The target, an AsnC family transcriptional regulator from Variovorax: MSTDALAFCLDLGRAHASLTLKLDDDLGAFHGLNFADFTLLYMLLRAEQGRMPMVELARTLGLSMSALIRKMVLLEKTGLAERVEGSGNDTRRHAALRSGGRQLVRDAVTTVEAHCKEAVRCVDQRQLADAHELLRAL

The starting binder, a 112-residue nanobody numbered sequentially along its chain: EVQLVESGGGLVQAGGSLRLSCVASGITLSRIATAWYRQPPGNERDWVATIIRENPYYADSVKGRFTVSRDNAKNTLYLQMNSLEPEDTATYYCWDYKHDIWGQGTLVTVSS

The predicted pose of the binder on its target:
Amino acid sequence: MSTDALAFCLDLGRAHASLTLKLDDDLGAFHGLNFADFTLLYMLLRAEQGRMPMVELARTLGLSMSALIRKMVLLEKTGLAERVEGSGNDTRRHAALRSGGRQLVRDAVTTVEAHCKEAVRCVDQRQLADAHELLRAL
Amino acid sequence: EVQLVESGGGLVQAGGSLRLSCVASGITLSRIATAWYRQPPGNERDWVATIIRENPYYADSVKGRFTVSRDNAKNTLYLQMNSLEPEDTATYYCWDYKHDIWGQGTLVTVSS
């Protein structure tokens, strides 16, 4: 039982690294901006009003708050995203997508989707759905 | 050594145009993300435009009036500024994402 868990985690790590290497290569237009940057900006694109609390973003991305802040500092300098104060009853600091970042993500989504489809081309829909549910539980 | 040098700033009447240049050395601009920023007097630096390979992105306040472009043979980034307004008065900087470096800036003054 424990051997299966270790093997799974090692395979997950390898699969993620392999996919990331390929996506970073194909996202060459984002030299200095990589798949991790795309993932952050994509989360903001999907968020209500293009913004979400920094603590929720860090959790969703699997980043420490300090790592997220360092990434946001660079993304703010590109003009793609910014940090803003919460409003109303929400006093938390938020990450927000700027119009340039929104445009960049929309430009890149088709390329990323194409590679994701290719990566899972041999996986049937039932297997993909089960795997997706499993990954969401981790 | 990576360096960015801005030029082309000056005094211009409202409604006029200016073209700013940013000459790069030690880096190939066609392969990286670069940006234009501006710092109005007494204010923080504001993002103006970014170019990543062939794709430009603009702040809402400058869309339709400003155009970012690049001359690969001269390794030079340009900012064409049209329909200038007094609110466009600022020191303009170029910035390189990969090395996190700035040029020295070029002053643009738009008089009414």

The site on the target comprised helical residues G28–H31, D37, L74, E76–T78, G100 and L104, with loop residues G32–N34, G79, L80 and R98. All structures and binding outcomes here were computed, and none was measured at the bench. The starting nanobody, the initial running best, could not be placed reliably on the target.

## Candidate 1: W95E and K98Q

W95E and K98Q, both in CDR3, were predicted to weaken binding. They traded a large aromatic for an acid and removed a positive charge, but with no reliable pose before or after, contacts could not explain the result.

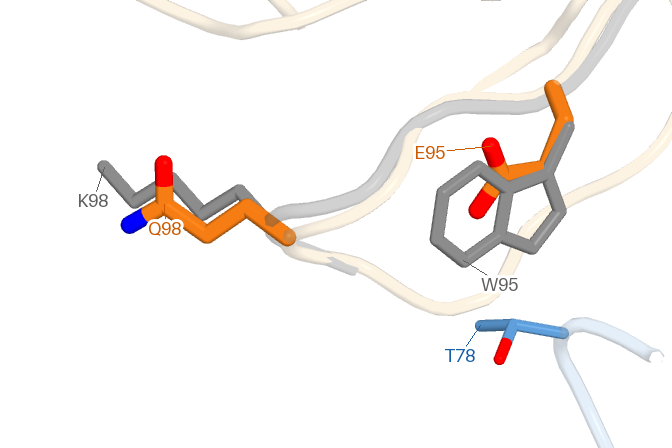
W95E and K98Q near target T78, with the old binder laid onto the new pose, old side chains gray, new ones orange and target residues blue. Only one of the repeated predictions is pictured each time, with dashes for its possible hydrogen bonds; the discussion ignores those that don't recur across predictions.

## Candidate 2: Y57W and W95Y

With Y57W in CDR2 and W95Y in CDR3, predicted affinity fell. Both positions stayed aromatic, one growing and the other shrinking, and the binder's placement remained uncertain.

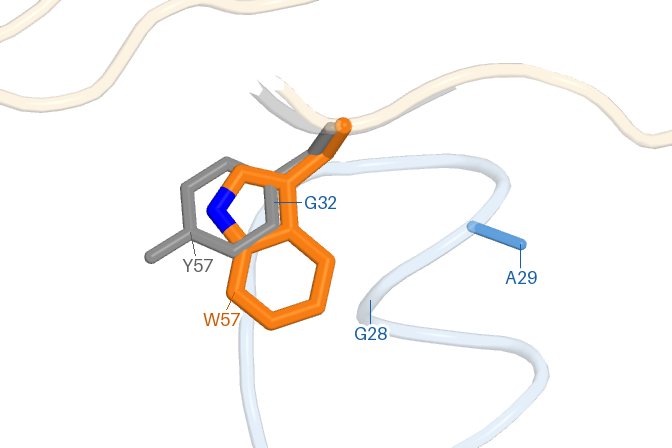
Y57W with target G28, A29 and G32, the old binder laid onto the new pose.

## Candidate 3: A35P and Y57S

A35P in CDR1 and Y57S in CDR2 were expected to reduce affinity. Proline can disrupt a strand and serine offers little nonpolar surface, but there was no trustworthy complex in which to check either idea.

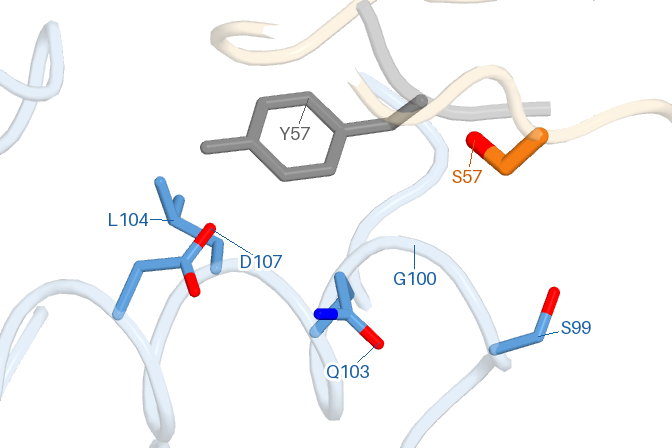
Y57S beside target G100, Q103 and L104.

## Candidate 4: Y58R and D100E

Combining Y58R in CDR2 with D100E in CDR3 lowered predicted affinity. One change added a positive charge and the other lengthened an acid. No dependable pose emerged to interpret, and the starting design stayed the running best.

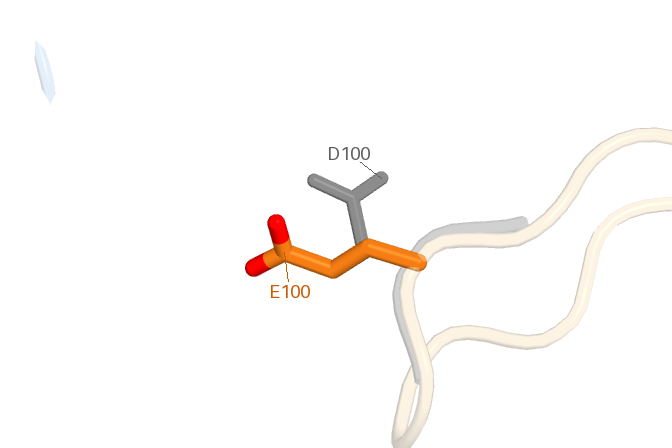
D100E, with the old binder laid onto the new pose and no target residue near enough to draw.

## Candidate 5: I32M and Y57L

With I32M in CDR1 and Y57L in CDR2, the nanobody was predicted to bind far more tightly. A defined pose appeared, with binder M32 against target G32 and N34, and binder L57 against target G100. Glycine leaves backbone exposed, which a flexible methionine or a leucine could plausibly cover well. The gain could not be divided between the changes, and both entered the running best.

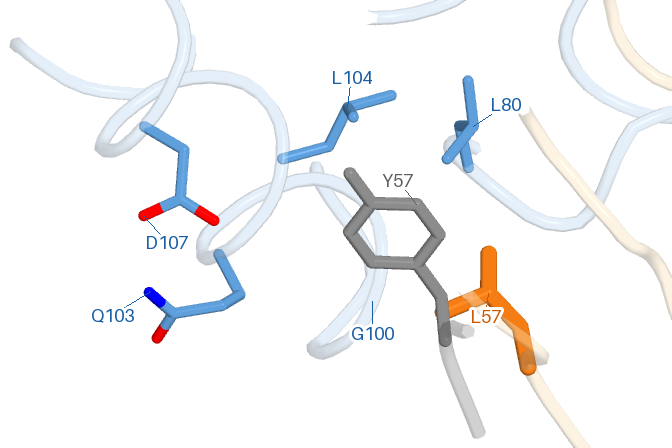
Y57L among target L80, G100, Q103 and L104.

## Candidate 6: M32D and I52R

Predicted affinity fell sharply with M32D in CDR1 and I52R in CDR2. Binder M32 had rested on target G32 and N34, and binder I52 on target G32, L80 and L104. Afterwards the pose was no longer reliable, perhaps because charges were costly to bury against this largely nonpolar patch.

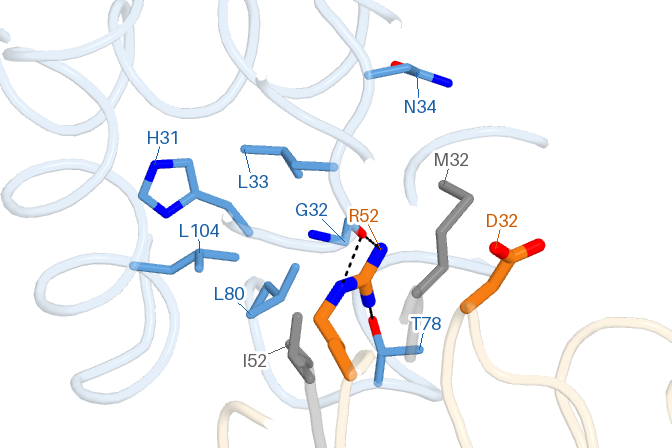
M32D and I52R around target G32, N34, L80 and L104.

## Candidate 7: L57V and W95S

L57V in CDR2 and W95S in CDR3 were expected to reduce affinity greatly. Binder L57 had reached target G100, while binder W95 had covered target L74, K77 and T78. With both side chains shortened, the binder lost its defined placement. Serine could hardly replace so broad a ring, though the shorter reach of valine may also have mattered.

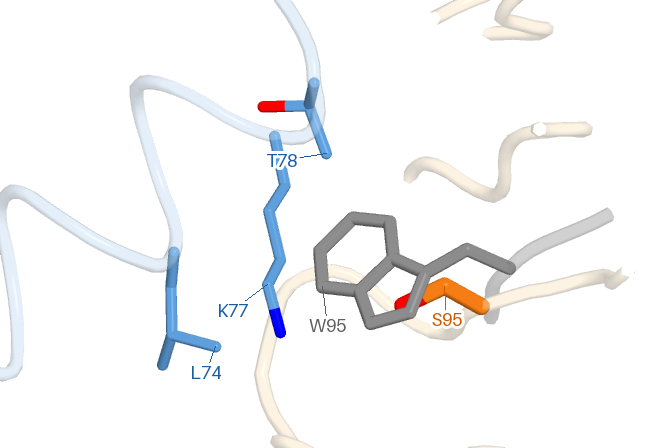
W95S facing target L74, K77 and T78.

## Candidate 8: A35V and H99Y

A35V in CDR1 and H99Y in CDR3 raised predicted affinity. Binder A35 had only grazed target K77, and valine extended that light contact to T78, possibly filling a small gap. Neither histidine nor tyrosine at binder position 99 touched the target consistently, so the contacts explained little of the gain. Both changes were carried forward.

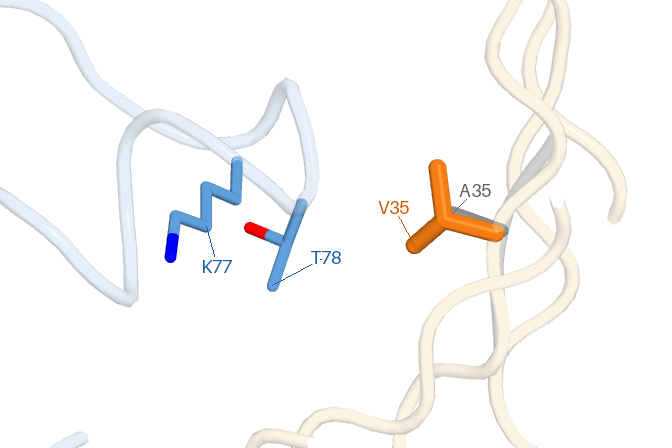
A35V near target K77 and T78.

## Candidate 9: R53Y and L57T

The CDR2 pair R53Y and L57T was predicted to bind much more weakly. Binder R53 had hydrogen-bonded to the backbone of target A29 and F30 and leaned on F30. Tyrosine lay against target F30 and H31 without those bonds. Meanwhile the shorter, more polar binder T57 only skimmed target G100, so either change could have been responsible.

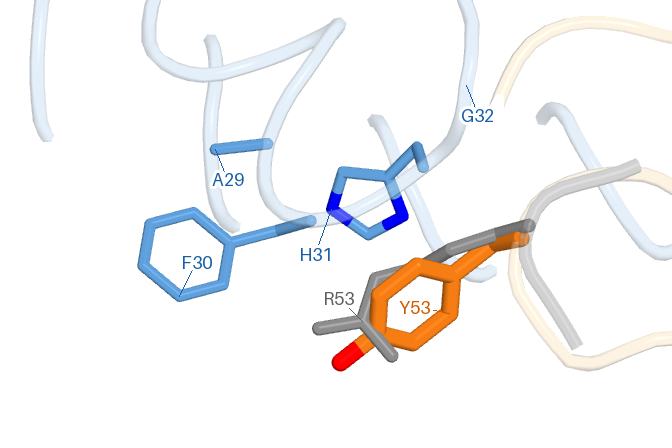
R53Y beside target A29, F30, H31 and G32.

## Candidate 10: R53A

R53A alone, in CDR2, was expected to enhance affinity. The arginine's hydrogen bonds to the backbone of target A29 and F30 disappeared, and alanine settled against target H31. Those bonds may not have repaid the cost of ordering and desolvating a long, charged side chain. Their loss therefore seemed a poor explanation for candidate 9, leaving tyrosine's bulk or L57T as likelier causes. R53A joined the running best.

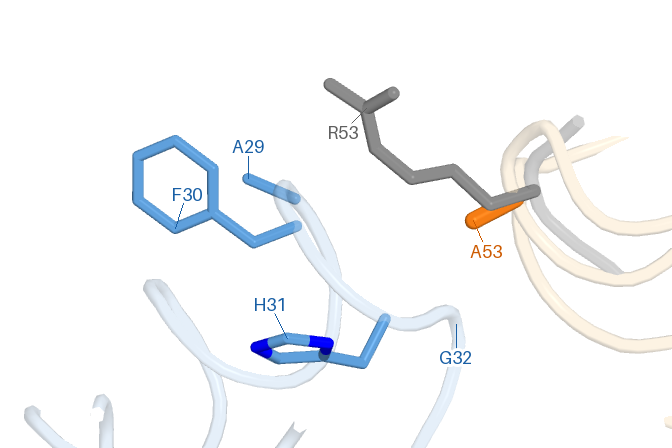
R53A alongside target A29, F30, H31 and G32.

## Candidate 11: V35A and Y97A

With V35A in CDR1 and Y97A in CDR3, predicted affinity dropped. Binder Y97 had hydrogen-bonded to target D37 and lain across L74 and T78, whereas alanine merely brushed T78. Binder position 35 gave up its light contact with target T78, and binder W95 lost target L74. Binder T50 gained packing against target T78, which apparently did not make up for the missing ring and hydroxyl.

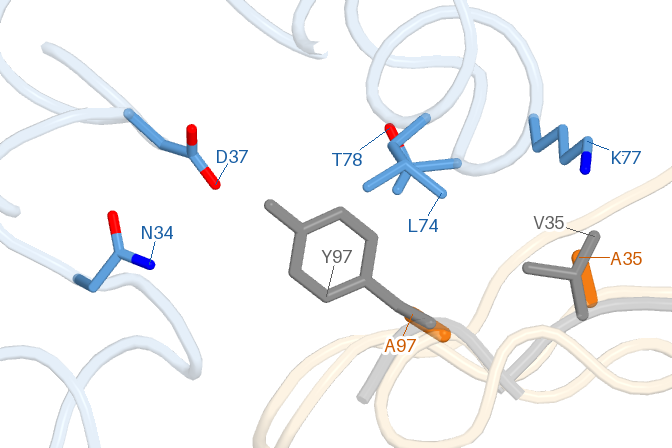
Y97A and V35A with target D37, L74, K77 and T78.

## Candidate 12: T50N and L57P

T50N and L57P, both in CDR2, brought a steep fall in predicted affinity. Binder T50 had hydrogen-bonded to the backbone of target T78, and binder L57 had covered target G100, but the new complex was too uncertain to read. Asparagine may have misplaced the hydrogen-bonding group, or proline may have distorted the binder's backbone.

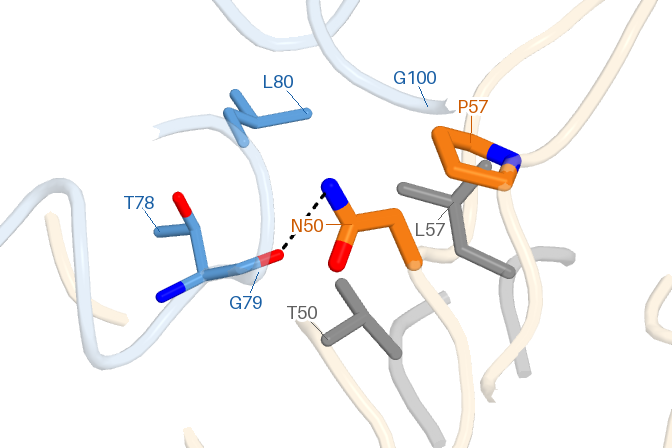
L57P and T50N near target T78, G79, L80 and G100.

## Candidate 13: R31P and D100G

A binder carrying R31P in CDR1 and D100G in CDR3 was predicted to bind more weakly. Binder R31 had lain against target A29 and hydrogen-bonded to its backbone, while proline, which cannot donate such a bond, only grazed G28, A29 and G32. Glycine removed binder D100's salt bridge to target K77 and its contact with L74. Packing against target T78 was also lost by binder W95 and gained by T50. Either lost polar interaction could have contributed.

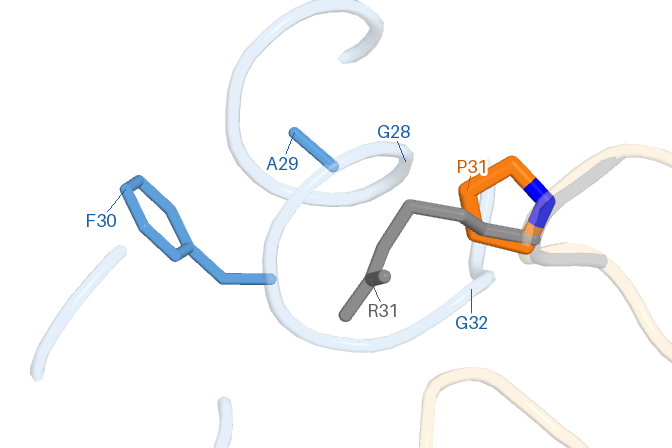
R31P next to target G28, A29, F30 and G32.

## Candidate 14: L57Y and Y97L

L57Y in CDR2 and Y97L in CDR3 were expected to weaken binding considerably. The restored binder Y57 touched target Q103 and L104 as well as G100, but binder L97 kept only target L74, losing T78 and the hydrogen bond to D37.

Elsewhere, binder W47 gained a hydrogen bond to the backbone of target T78, and binder I52 met target L80. Binder D100 no longer rested on target L74, nor binder W102 on target K77. One reading is that the larger residue at 57 and the smaller one at 97 tilted CDR3 away from the target.

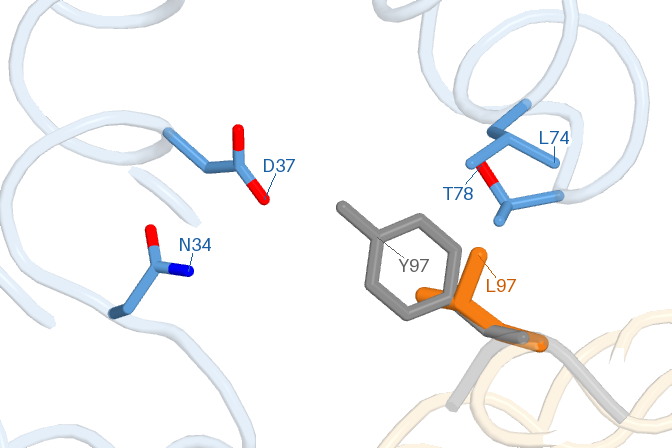
Y97L facing target N34, D37, L74 and T78.

## Candidate 15: A33D

The single CDR1 change A33D cut predicted affinity drastically. Binder A33 had sat against target T78, and with aspartate there the pose became unreliable. A larger, charged group probably could not fit or stay hydrated in a space suited to a methyl.

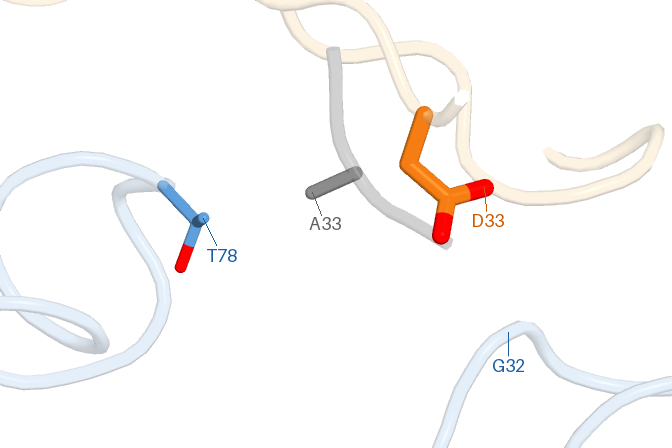
A33D near target G32 and T78.

## What the target wants

The best design overall was candidate 10, which carried I32M, A35V, R53A, Y57L and H99Y. It had a confidently modelled interface and was predicted to bind far more tightly than the start.

Its sequence: EVQLVESGGGLVQAGGSLRLSCVASGITLSRMATVWYRQPPGNERDWVATIIAENPLYADSVKGRFTVSRDNAKNTLYLQMNSLEPEDTATYYCWDYKYDIWGQGTLVTVSS

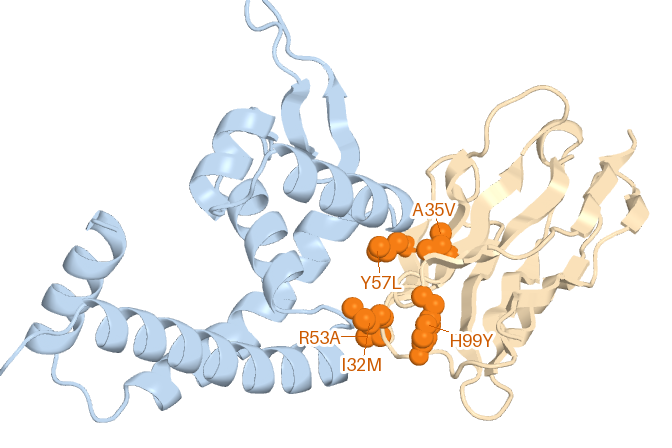
The whole final complex, target pale blue and binder pale orange, with side chains that differ from the start as orange spheres.

The predictions favored broad aromatic cover of target L74, K77 and T78. Binder W95 and Y97 supplied it, with the tyrosine also hydrogen-bonding to target D37, and binder D100 provided an acid for target K77. The binder's framework took part too, though it was never varied: Y37 and W102 lay against target K77, and W47 against target G79 and R98. Binder R31, Y37 and T50 hydrogen-bonded to the backbone of target A29, K77 and T78, respectively.

Elsewhere the predictions favored nonpolar binder side chains: M32 on target N34, I52 on target G32 and L104, L57 on target G100, and perhaps V35 near target K77 and T78. The clearest evidence, from single changes, supported small, uncharged residues at binder positions 33 and 53, facing target T78 and H31.

The predictions argued against an acid at binder position 33. Less certainly, because these changes came in pairs, they also disfavored charges at binder positions 32 and 52, smaller residues at 95 and 97, removing the acid at 100, and replacing L57.